Student: A tryptophan lies on a strand at this site on the target, the PH domain of human TBC1 domain family member 2B. The binder is a nanobody, and I number each chain sequentially.

The target: PARLCGYLQKLSGKGPLRGYRSRWFVFDARRCYLYYFKSPQDALPLGHLDIADACFSYQGPDEAAEPGTEPPAHFQVHSAGAVTVLKAPNRQLMTYWLQELQQKRW

The starting binder: EVQLVESGGGLVQAGGSLRLSCAASGFIDRIIAMDWYRQAPGKQRVVVASIFSDGSTKYSNSVKGRFTISRDNAKNTVYLQMNSLKPEDTAVYYCAALEQTRGGPVEDYWGQGTQVTVSS

Predicted structure:
């Protein structure tokens, strides 16, 4: 069985250094943690998100995007009193991540 | 491969204390988390406490405030200090580790378990 993993962009930093940075994400369903690494070659994660009691928010598919714009591909993970913004490469992969995280955390 | 060996289990009266040890050996440089699980008779194995590579910890609600997970990196050993033990803590306690394999998926490893029995 394949583990849920892949690159997502994570909104990180403070002030003028705030921006999206590519991270390798790996979901550990047993511990219900989503780890993120600088790359898959790194042995140790930069951090993790607790998914067990997390709430997810994102813009729904019914909301019209402005003409000429891409559909939204970012979503928010609300956990432990903090909000983490993640962006998938496209809307389809965003939906895949959301479905998998909500299904596999059981 | 990673090998995990638990020790420190035994029989103790309610209110007592035990300290479990889990020694890790083999190719351990890519271990990102270590945990204690327990399995009571007729029940599912459940997580008790976890310690992560950044030193952060997580506890189940049933043991929070009574159990403490810690790590000695020099000995590659993780401990579970169990205080104020109750009969419902009776279980086989298992050490587990999560490895970020080189270029691949994470892998889980388990120890053989150590019995903890808390008498009233």
């Amino acid at each position: 069985p394949a583990r849920l993993c892949g690159y997502l962009q994570k909104l990180s930093g403070k002030g003028p250094l705030r921006g999206y940075r590519s991270r390798w994400f790996v979901f550990d369903a047993r511990r219900c943690y989503l780890y993120y690494f600088k790359s898959p070659q790194d042995a140790l994660p930069l951090g993790h998100l607790d998914i067990a009691d997390a709430c997810f928010s994102y813009q729904g598919p019914d909301e019209a995007a402005e003409p000429g714009t891409e559909p939204p591909a970012h979503f928010q993970v609300h956990s432990a009193g903090a909000v983490t913004v993640l962006k998938a490469p496209n809307r389809q992969l965003m939906t895949y991540w959301l479905q998998e995280l909500q299904q596999k955390r059981w | 491969e990673v090998q995990l060996v638990e020790s420190g289990g035994g029989l103790v009266q309610a209110g007592g204390s035990l300290r479990l040890s889990c020694a890790a050996s083999g190719f351990i440089d890519r271990i990102i988390a270590m945990d204690w699980y327990r399995q009571a008779p007729g029940k599912q194995r459940v997580v008790v406490a976890s310690i992560f590579s950044d030193g952060s910890t997580k506890y189940s609600n049933s043991v929070k405030g009574r159990f403490t997970i810690s790590r000695d990196n020099a000995k590659n050993t993780v401990y579970l200090q169990m205080n104020s033990l109750k009969p419902e803590d009776t279980a086989v306690y298992y050490c587990a580790a999560l490895e970020q394999t080189r270029g691949g998926p994470v892998e889980d490893y388990w120890g053989q378990g150590t019995q903890v029995t808390v008498s009233s």

Tutor: Every structure and effect on binding here is computed, not measured. Each trial is compared with the parent, the best design so far.

Student: Binder Asp108, in CDR3, forms salt bridges with target Arg3, Arg30 and Arg31, close to the like-charged Asp28. Does aspartate 108 to glutamine strengthen the binder's hold?

Tutor: No, predicted binding weakens, and no reliable pose emerges. Those arginines probably need a negative partner.

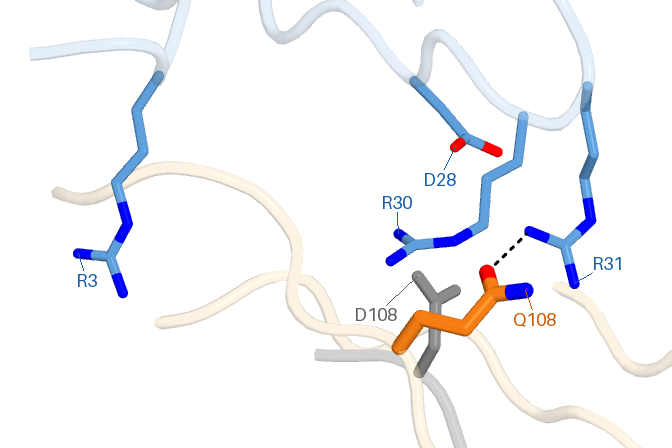
Aspartate 108 to glutamine, with the old side chain gray, the new one orange, and target Arg3, Asp28, Arg30 and Arg31 blue. Each close-up shows one of several predicted models, with close polar atoms joined by dashes; the description keeps to bonds found in a majority of the models.

Student: Binder Val106 rests against target Arg3 and Val26, its backbone hydrogen-bonded to Arg3. Is valine 106 to aspartate likely to harm binding?

Tutor: Yes, it is likely harmful, and the binder's placement becomes uncertain. Burying a charge against the target's nonpolar Val26 may be costly.

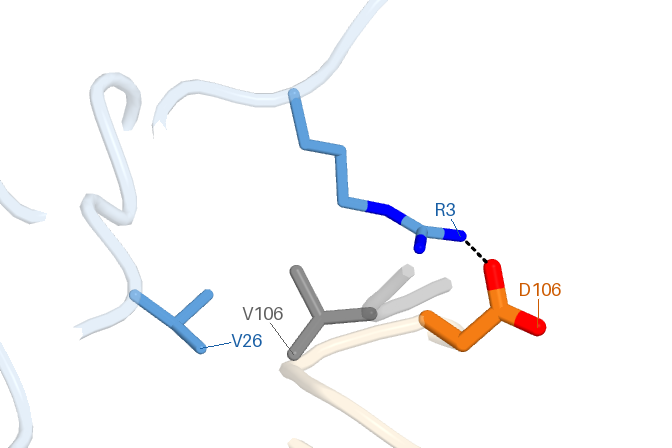
Valine 106 to aspartate, beside target Arg3 and Val26.

Student: Is aspartate 108 to lysine, at the position bridging the target's arginines, bad news?

Tutor: Yes, it is bad news for predicted binding. No dependable pose is found, plausibly because lysine turns attraction into repulsion.

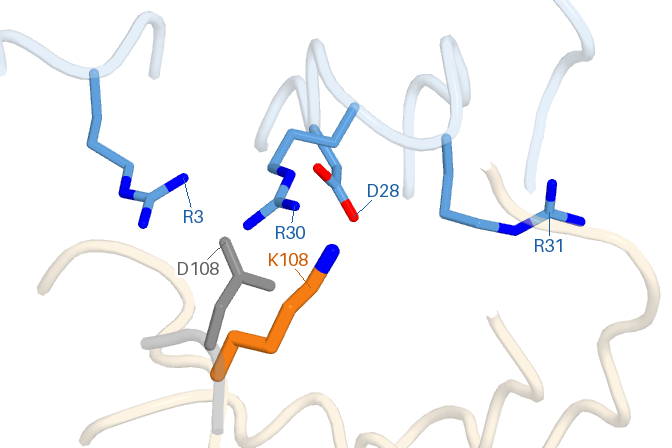
Aspartate 108 to lysine, with target Arg3, Asp28, Arg30 and Arg31.

Student: Binder Ile32, in CDR1, touches target Tyr35, Phe37, Leu44 and Pro45. How does isoleucine 32 to phenylalanine stack up against the parent?

Tutor: Roughly level in the prediction. The ring meets the same hydrophobic patch, so extra bulk seems to add nothing. Isoleucine stays.

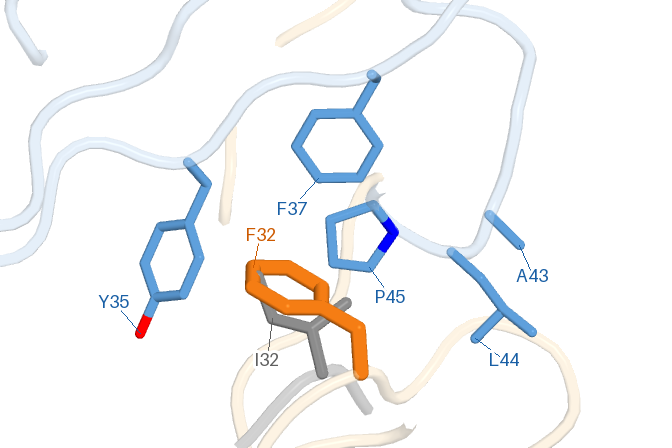
Isoleucine 32 to phenylalanine, with target Tyr35, Phe37, Leu44 and Pro45.

Student: The binder's own Arg30 touches target Ala43, and its CDR2 Phe52 lies against target Tyr33, Tyr35 and His48. Estimate the effect of arginine 30 to tryptophan with phenylalanine 52 to histidine.

Tutor: The pair likely impairs binding. With no trustworthy pose and both mutations made together, neither can be singled out.

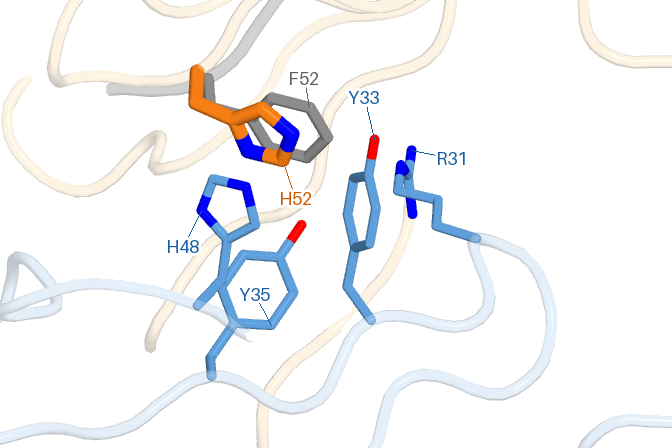
Phenylalanine 52 to histidine, with target Tyr33, Tyr35 and His48.

Student: Binder Asp54 only grazes target His48. Does aspartate 54 to leucine tighten the hold?

Tutor: No, predicted binding stays about where it was, and the parent stands. Leucine brushes target Pro45, Leu46 and Gly47, probably too lightly to matter.

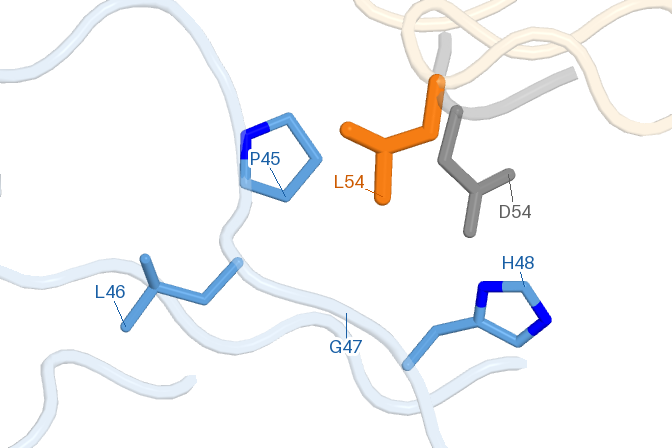
Aspartate 54 to leucine, near target Pro45, Leu46, Gly47 and His48.

Student: Binder Ala96 just reaches target Arg30 and Arg31. Is alanine 96 to glutamate likely to hurt?

Tutor: Yes, it likely hurts, despite the complementary charge. The pose is too uncertain to explain why, though glutamate may simply lack room.

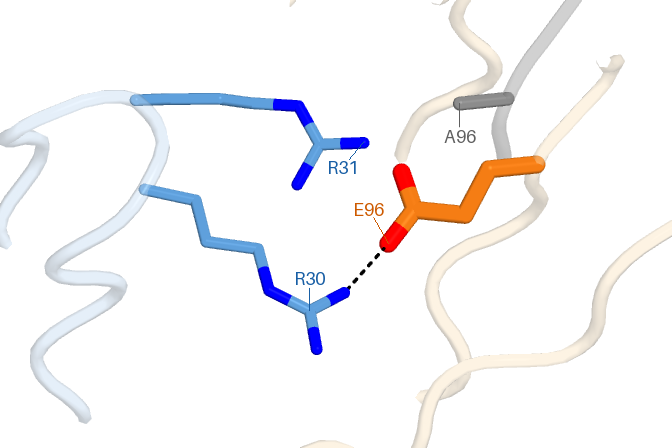
Alanine 96 to glutamate, near target Arg30 and Arg31.

Student: Binder Ser56 skims target His48, while binder Val106 meets target Arg3 and Val26. Is serine 56 to tyrosine with valine 106 to glutamate bad news?

Tutor: Yes, the predicted news is bad, with no settled pose. That echoes aspartate at 106 and suggests acids fit poorly there, but the tyrosine could share the blame.

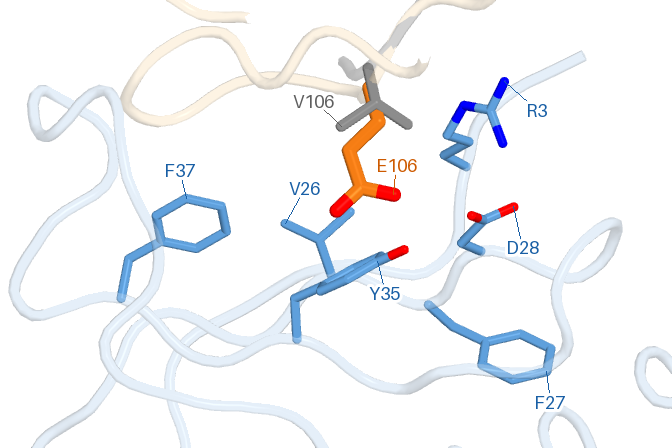
Valine 106 to glutamate, overlaid on the parent's pose, with target Arg3, Val26 and Asp28.

Student: Binder Ser53 lightly touches target Leu44 and Pro45. How does serine 53 to histidine compare with the parent when combined with aspartate 108 to lysine, at the arginine cluster?

Tutor: It is predicted to fall behind, and cannot be placed reliably. The lysine does that alone, so histidine's effect is unknown.

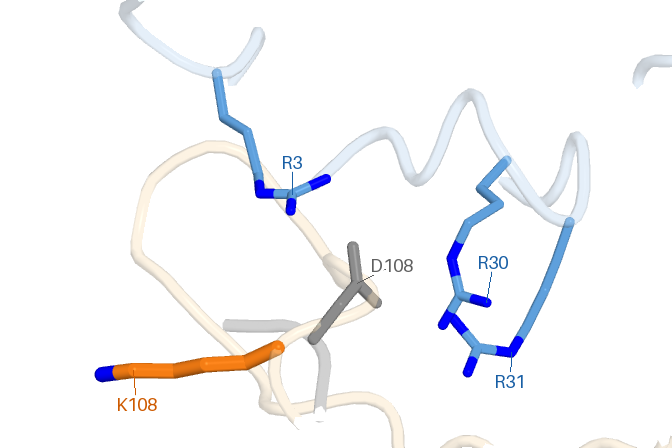
Aspartate 108 to lysine, overlaid on the parent's pose, with target Arg3, Arg30 and Arg31.

Student: Estimate what aspartate 108 to asparagine does, facing those same arginines.

Tutor: It likely impairs binding, again without a clear pose. Asparagine has nearly aspartate's shape, which points to charge as the missing ingredient.

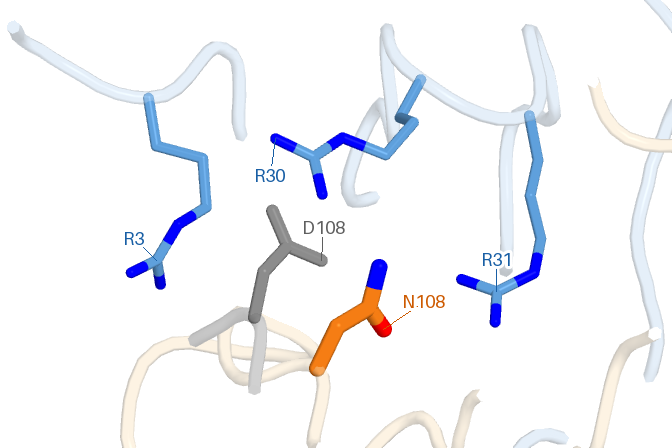
Aspartate 108 to asparagine, with target Arg3, Arg30 and Arg31.

Student: Binder Gln100 touches target Phe37 and hydrogen-bonds to the Pro40 backbone, and binder Val106 sits on target Arg3 and Val26. Does glutamine 100 to tyrosine with valine 106 to leucine strengthen binding?

Tutor: Yes, predicted binding strengthens greatly, and this becomes the parent. Tyr100 keeps glutamine's contacts, leans on target Pro40 and hydrogen-bonds to the target's tryptophan, Trp24. Leu106 keeps the backbone bond to target Arg3 and lies against Val26 and Asp28. Binder Arg102 now reaches target Gln41, while binder Leu98 leaves target Asp28 and binder Asp108 loses its bridge to Arg3. The larger side chains may fill the surface better, but their contributions aren't separated here.

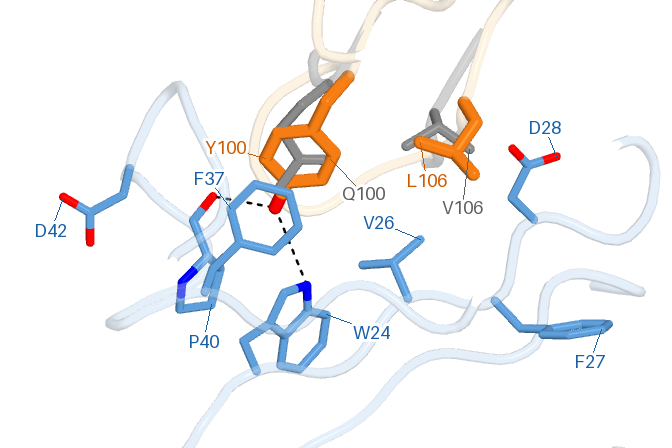
Glutamine 100 to tyrosine and valine 106 to leucine, with target Trp24, Val26, Asp28, Phe37 and Pro40.

Student: With binder Tyr100 engaging target Trp24, Phe37 and Pro40, is tyrosine 100 to phenylalanine likely to be harmful?

Tutor: Yes, likely very harmful, and no convincing pose remains. Only the hydroxyl is removed, so its hydrogen bonding appears central.

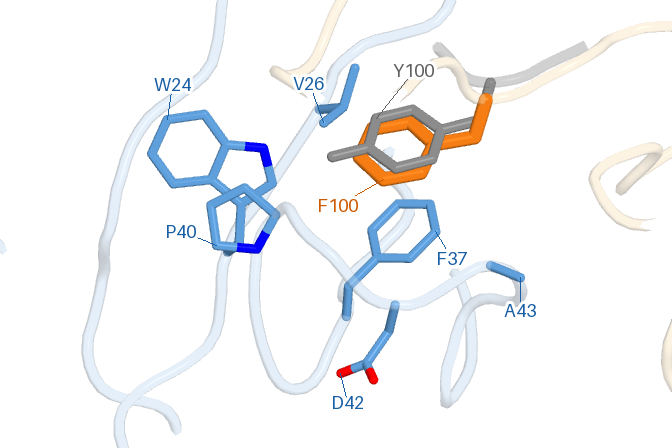
Tyrosine 100 to phenylalanine, with target Trp24, Phe37 and Pro40.

Student: Binder Phe52 nestles among target Tyr33, Tyr35 and His48. Is phenylalanine 52 to arginine bad news?

Tutor: Yes, it is predicted to be. Arginine keeps those neighbours and adds hydrogen bonds to Tyr33 and His48, while binder Leu98 regains target Asp28. Those gains presumably don't repay losing a ring and partly burying a charge.

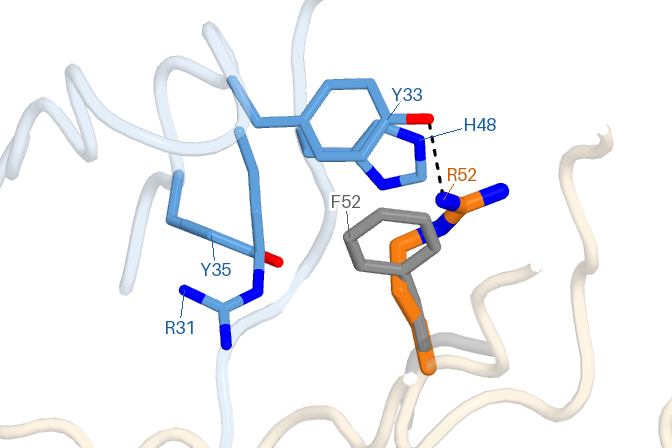
Phenylalanine 52 to arginine, with target Tyr33, Tyr35 and His48.

Student: Binder Ile32 now touches target Tyr35, Leu44 and Pro45, and binder Ser56 grazes target His48. Where does isoleucine 32 to valine with serine 56 to threonine stand?

Tutor: About level with the parent in computed binding, so neither is kept. Valine loses Leu44, while threonine settles against His48. Binder Arg30, Leu98 and Leu106 pick up target Gln41, Asp28 and Tyr35, respectively. Gains and losses may cancel.

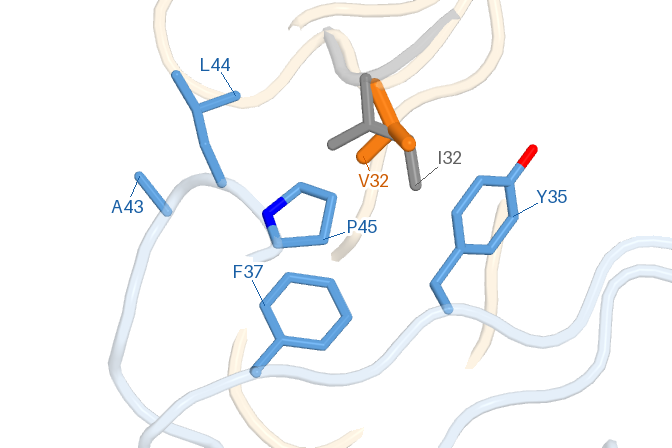
Isoleucine 32 to valine, with target Tyr35, Leu44 and Pro45.

Student: Binder Ala33 scarcely reaches target Arg31 and Tyr35. Estimate whether alanine 33 to leucine improves, impairs or maintains binding.

Tutor: It likely improves binding, and is carried forward. Leucine makes fuller contact with both residues, apparently filling space that alanine leaves empty.

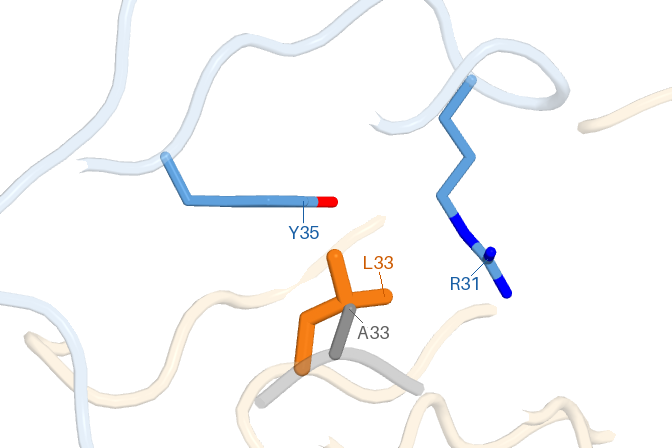
Alanine 33 to leucine, with target Arg31 and Tyr35.

Student: Binder Tyr100 still lies on target Phe37 and bonds to Trp24 and the Pro40 backbone. Does tyrosine 100 to leucine give a firmer hold?

Tutor: No, modelled binding weakens. Leucine keeps only Phe37, and binder Arg102 loses target Gln41, although binder Arg30 and Ile32 gain target Ala43 and Phe37, respectively. Hydrophobic contact seems a poor substitute for the hydrogen bonds.

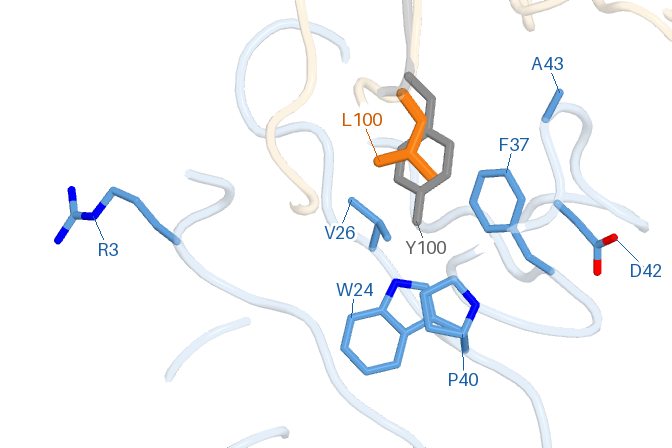
Tyrosine 100 to leucine, with target Trp24, Phe37 and Pro40.

Student: Binder Ser50 makes glancing contact with target Tyr33. Is serine 50 to glycine likely to do harm?

Tutor: No, it is likely beneficial, and gives the new parent. Glycine has no lasting target contact itself. Binder Arg30 gains target Ala43 and a hydrogen bond to the Gln41 backbone, binder Leu98 regains target Asp28, and binder Leu33 loses target Tyr35. Perhaps the neighbours settle better, but the contacts offer no direct explanation.

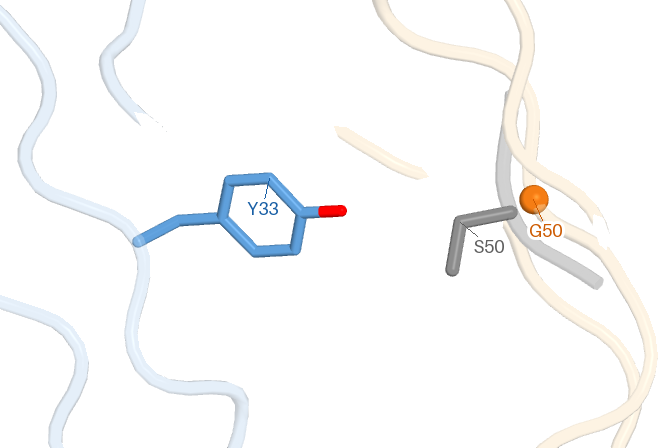
Serine 50 to glycine, near target Tyr33.

Student: Back at the binder tyrosine facing target Trp24, Phe37 and Pro40, is tyrosine 100 to lysine bad news?

Tutor: Yes, for predicted binding it is. Lysine touches target Phe37 and Ala43 and bonds to the Pro40 and Asp42 backbones, but misses Trp24. Binder Leu106 gains target Tyr35, while binder Ser53 and Arg102 lose target Leu44 and Gln41. Backbone bonds apparently cannot replace a ring that presents a hydroxyl to Trp24.

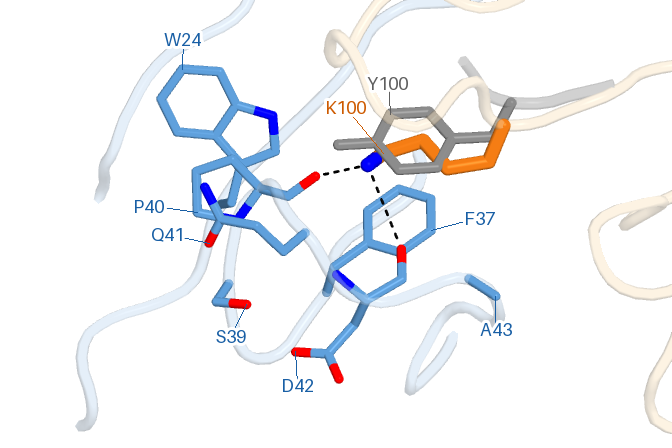
Tyrosine 100 to lysine, with target Trp24, Phe37, Pro40, Asp42 and Ala43.

Student: Binder Phe52 still meets target Tyr33, Tyr35 and His48. How does phenylalanine 52 to valine fare against the parent?

Tutor: Behind it, in the prediction. Valine no longer reaches Tyr35. Binder Tyr37 loses a hydrogen bond to target Arg31 and binder Ser53 leaves target Leu44, though binder Leu33 gains target Tyr33. Valine is probably too small to span this aromatic patch.

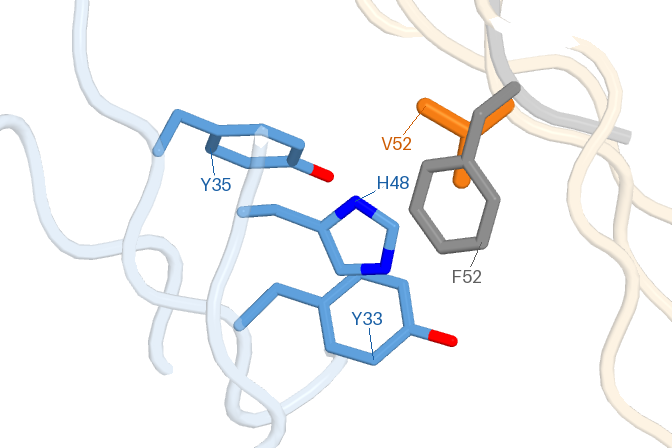
Phenylalanine 52 to valine, with target Tyr33, Tyr35 and His48.

Student: Which design comes out best overall?

Tutor: The one combining alanine 33 to leucine, serine 50 to glycine, glutamine 100 to tyrosine and valine 106 to leucine. Its predicted binding is far better than the starting binder's, and its interface is modelled with confidence.

Its sequence: EVQLVESGGGLVQAGGSLRLSCAASGFIDRIILMDWYRQAPGKQRVVVAGIFSDGSTKYSNSVKGRFTISRDNAKNTVYLQMNSLKPEDTAVYYCAALEYTRGGPLEDYWGQGTQVTVSS

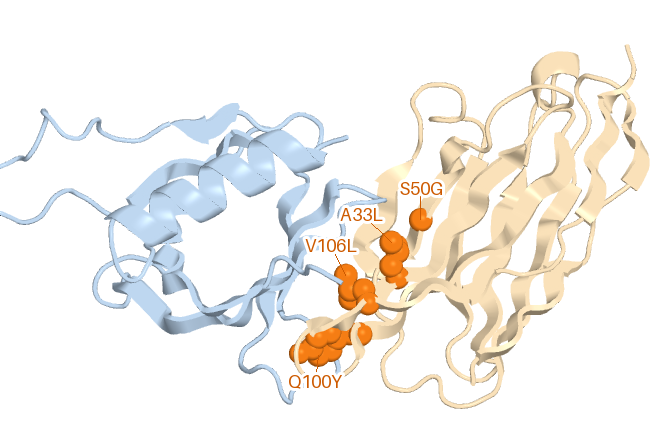
The whole final complex, with the target pale blue, the binder pale orange, and side chains that differ from the start as orange spheres.

Student: So what does this target want from a binder?

Tutor: The predictions favor tyrosine at binder position 100, with its ring against target Phe37 and Pro40 and its hydroxyl within reach of Trp24. They favor the negative charge of aspartate at 108, opposite target Arg30 and Arg31, and phenylalanine at 52, across target Tyr33, Tyr35 and His48.

Around these, they favor leucine at binder position 33 and glycine at 50. Leucine fits at 106, though it is never tested alone. Binder Asp35 and Lys58 form modelled salt bridges with target Arg31 and Asp50, but no trial probes them. Binder position 32 accepts the hydrophobic alternatives tried, and 54 tolerates leucine.

The predictions argue against neutralizing or reversing the charge at 108, placing acids at 96 or 106, trading the ring at 52 for a small or charged side chain, and giving up the tyrosine hydroxyl at 100.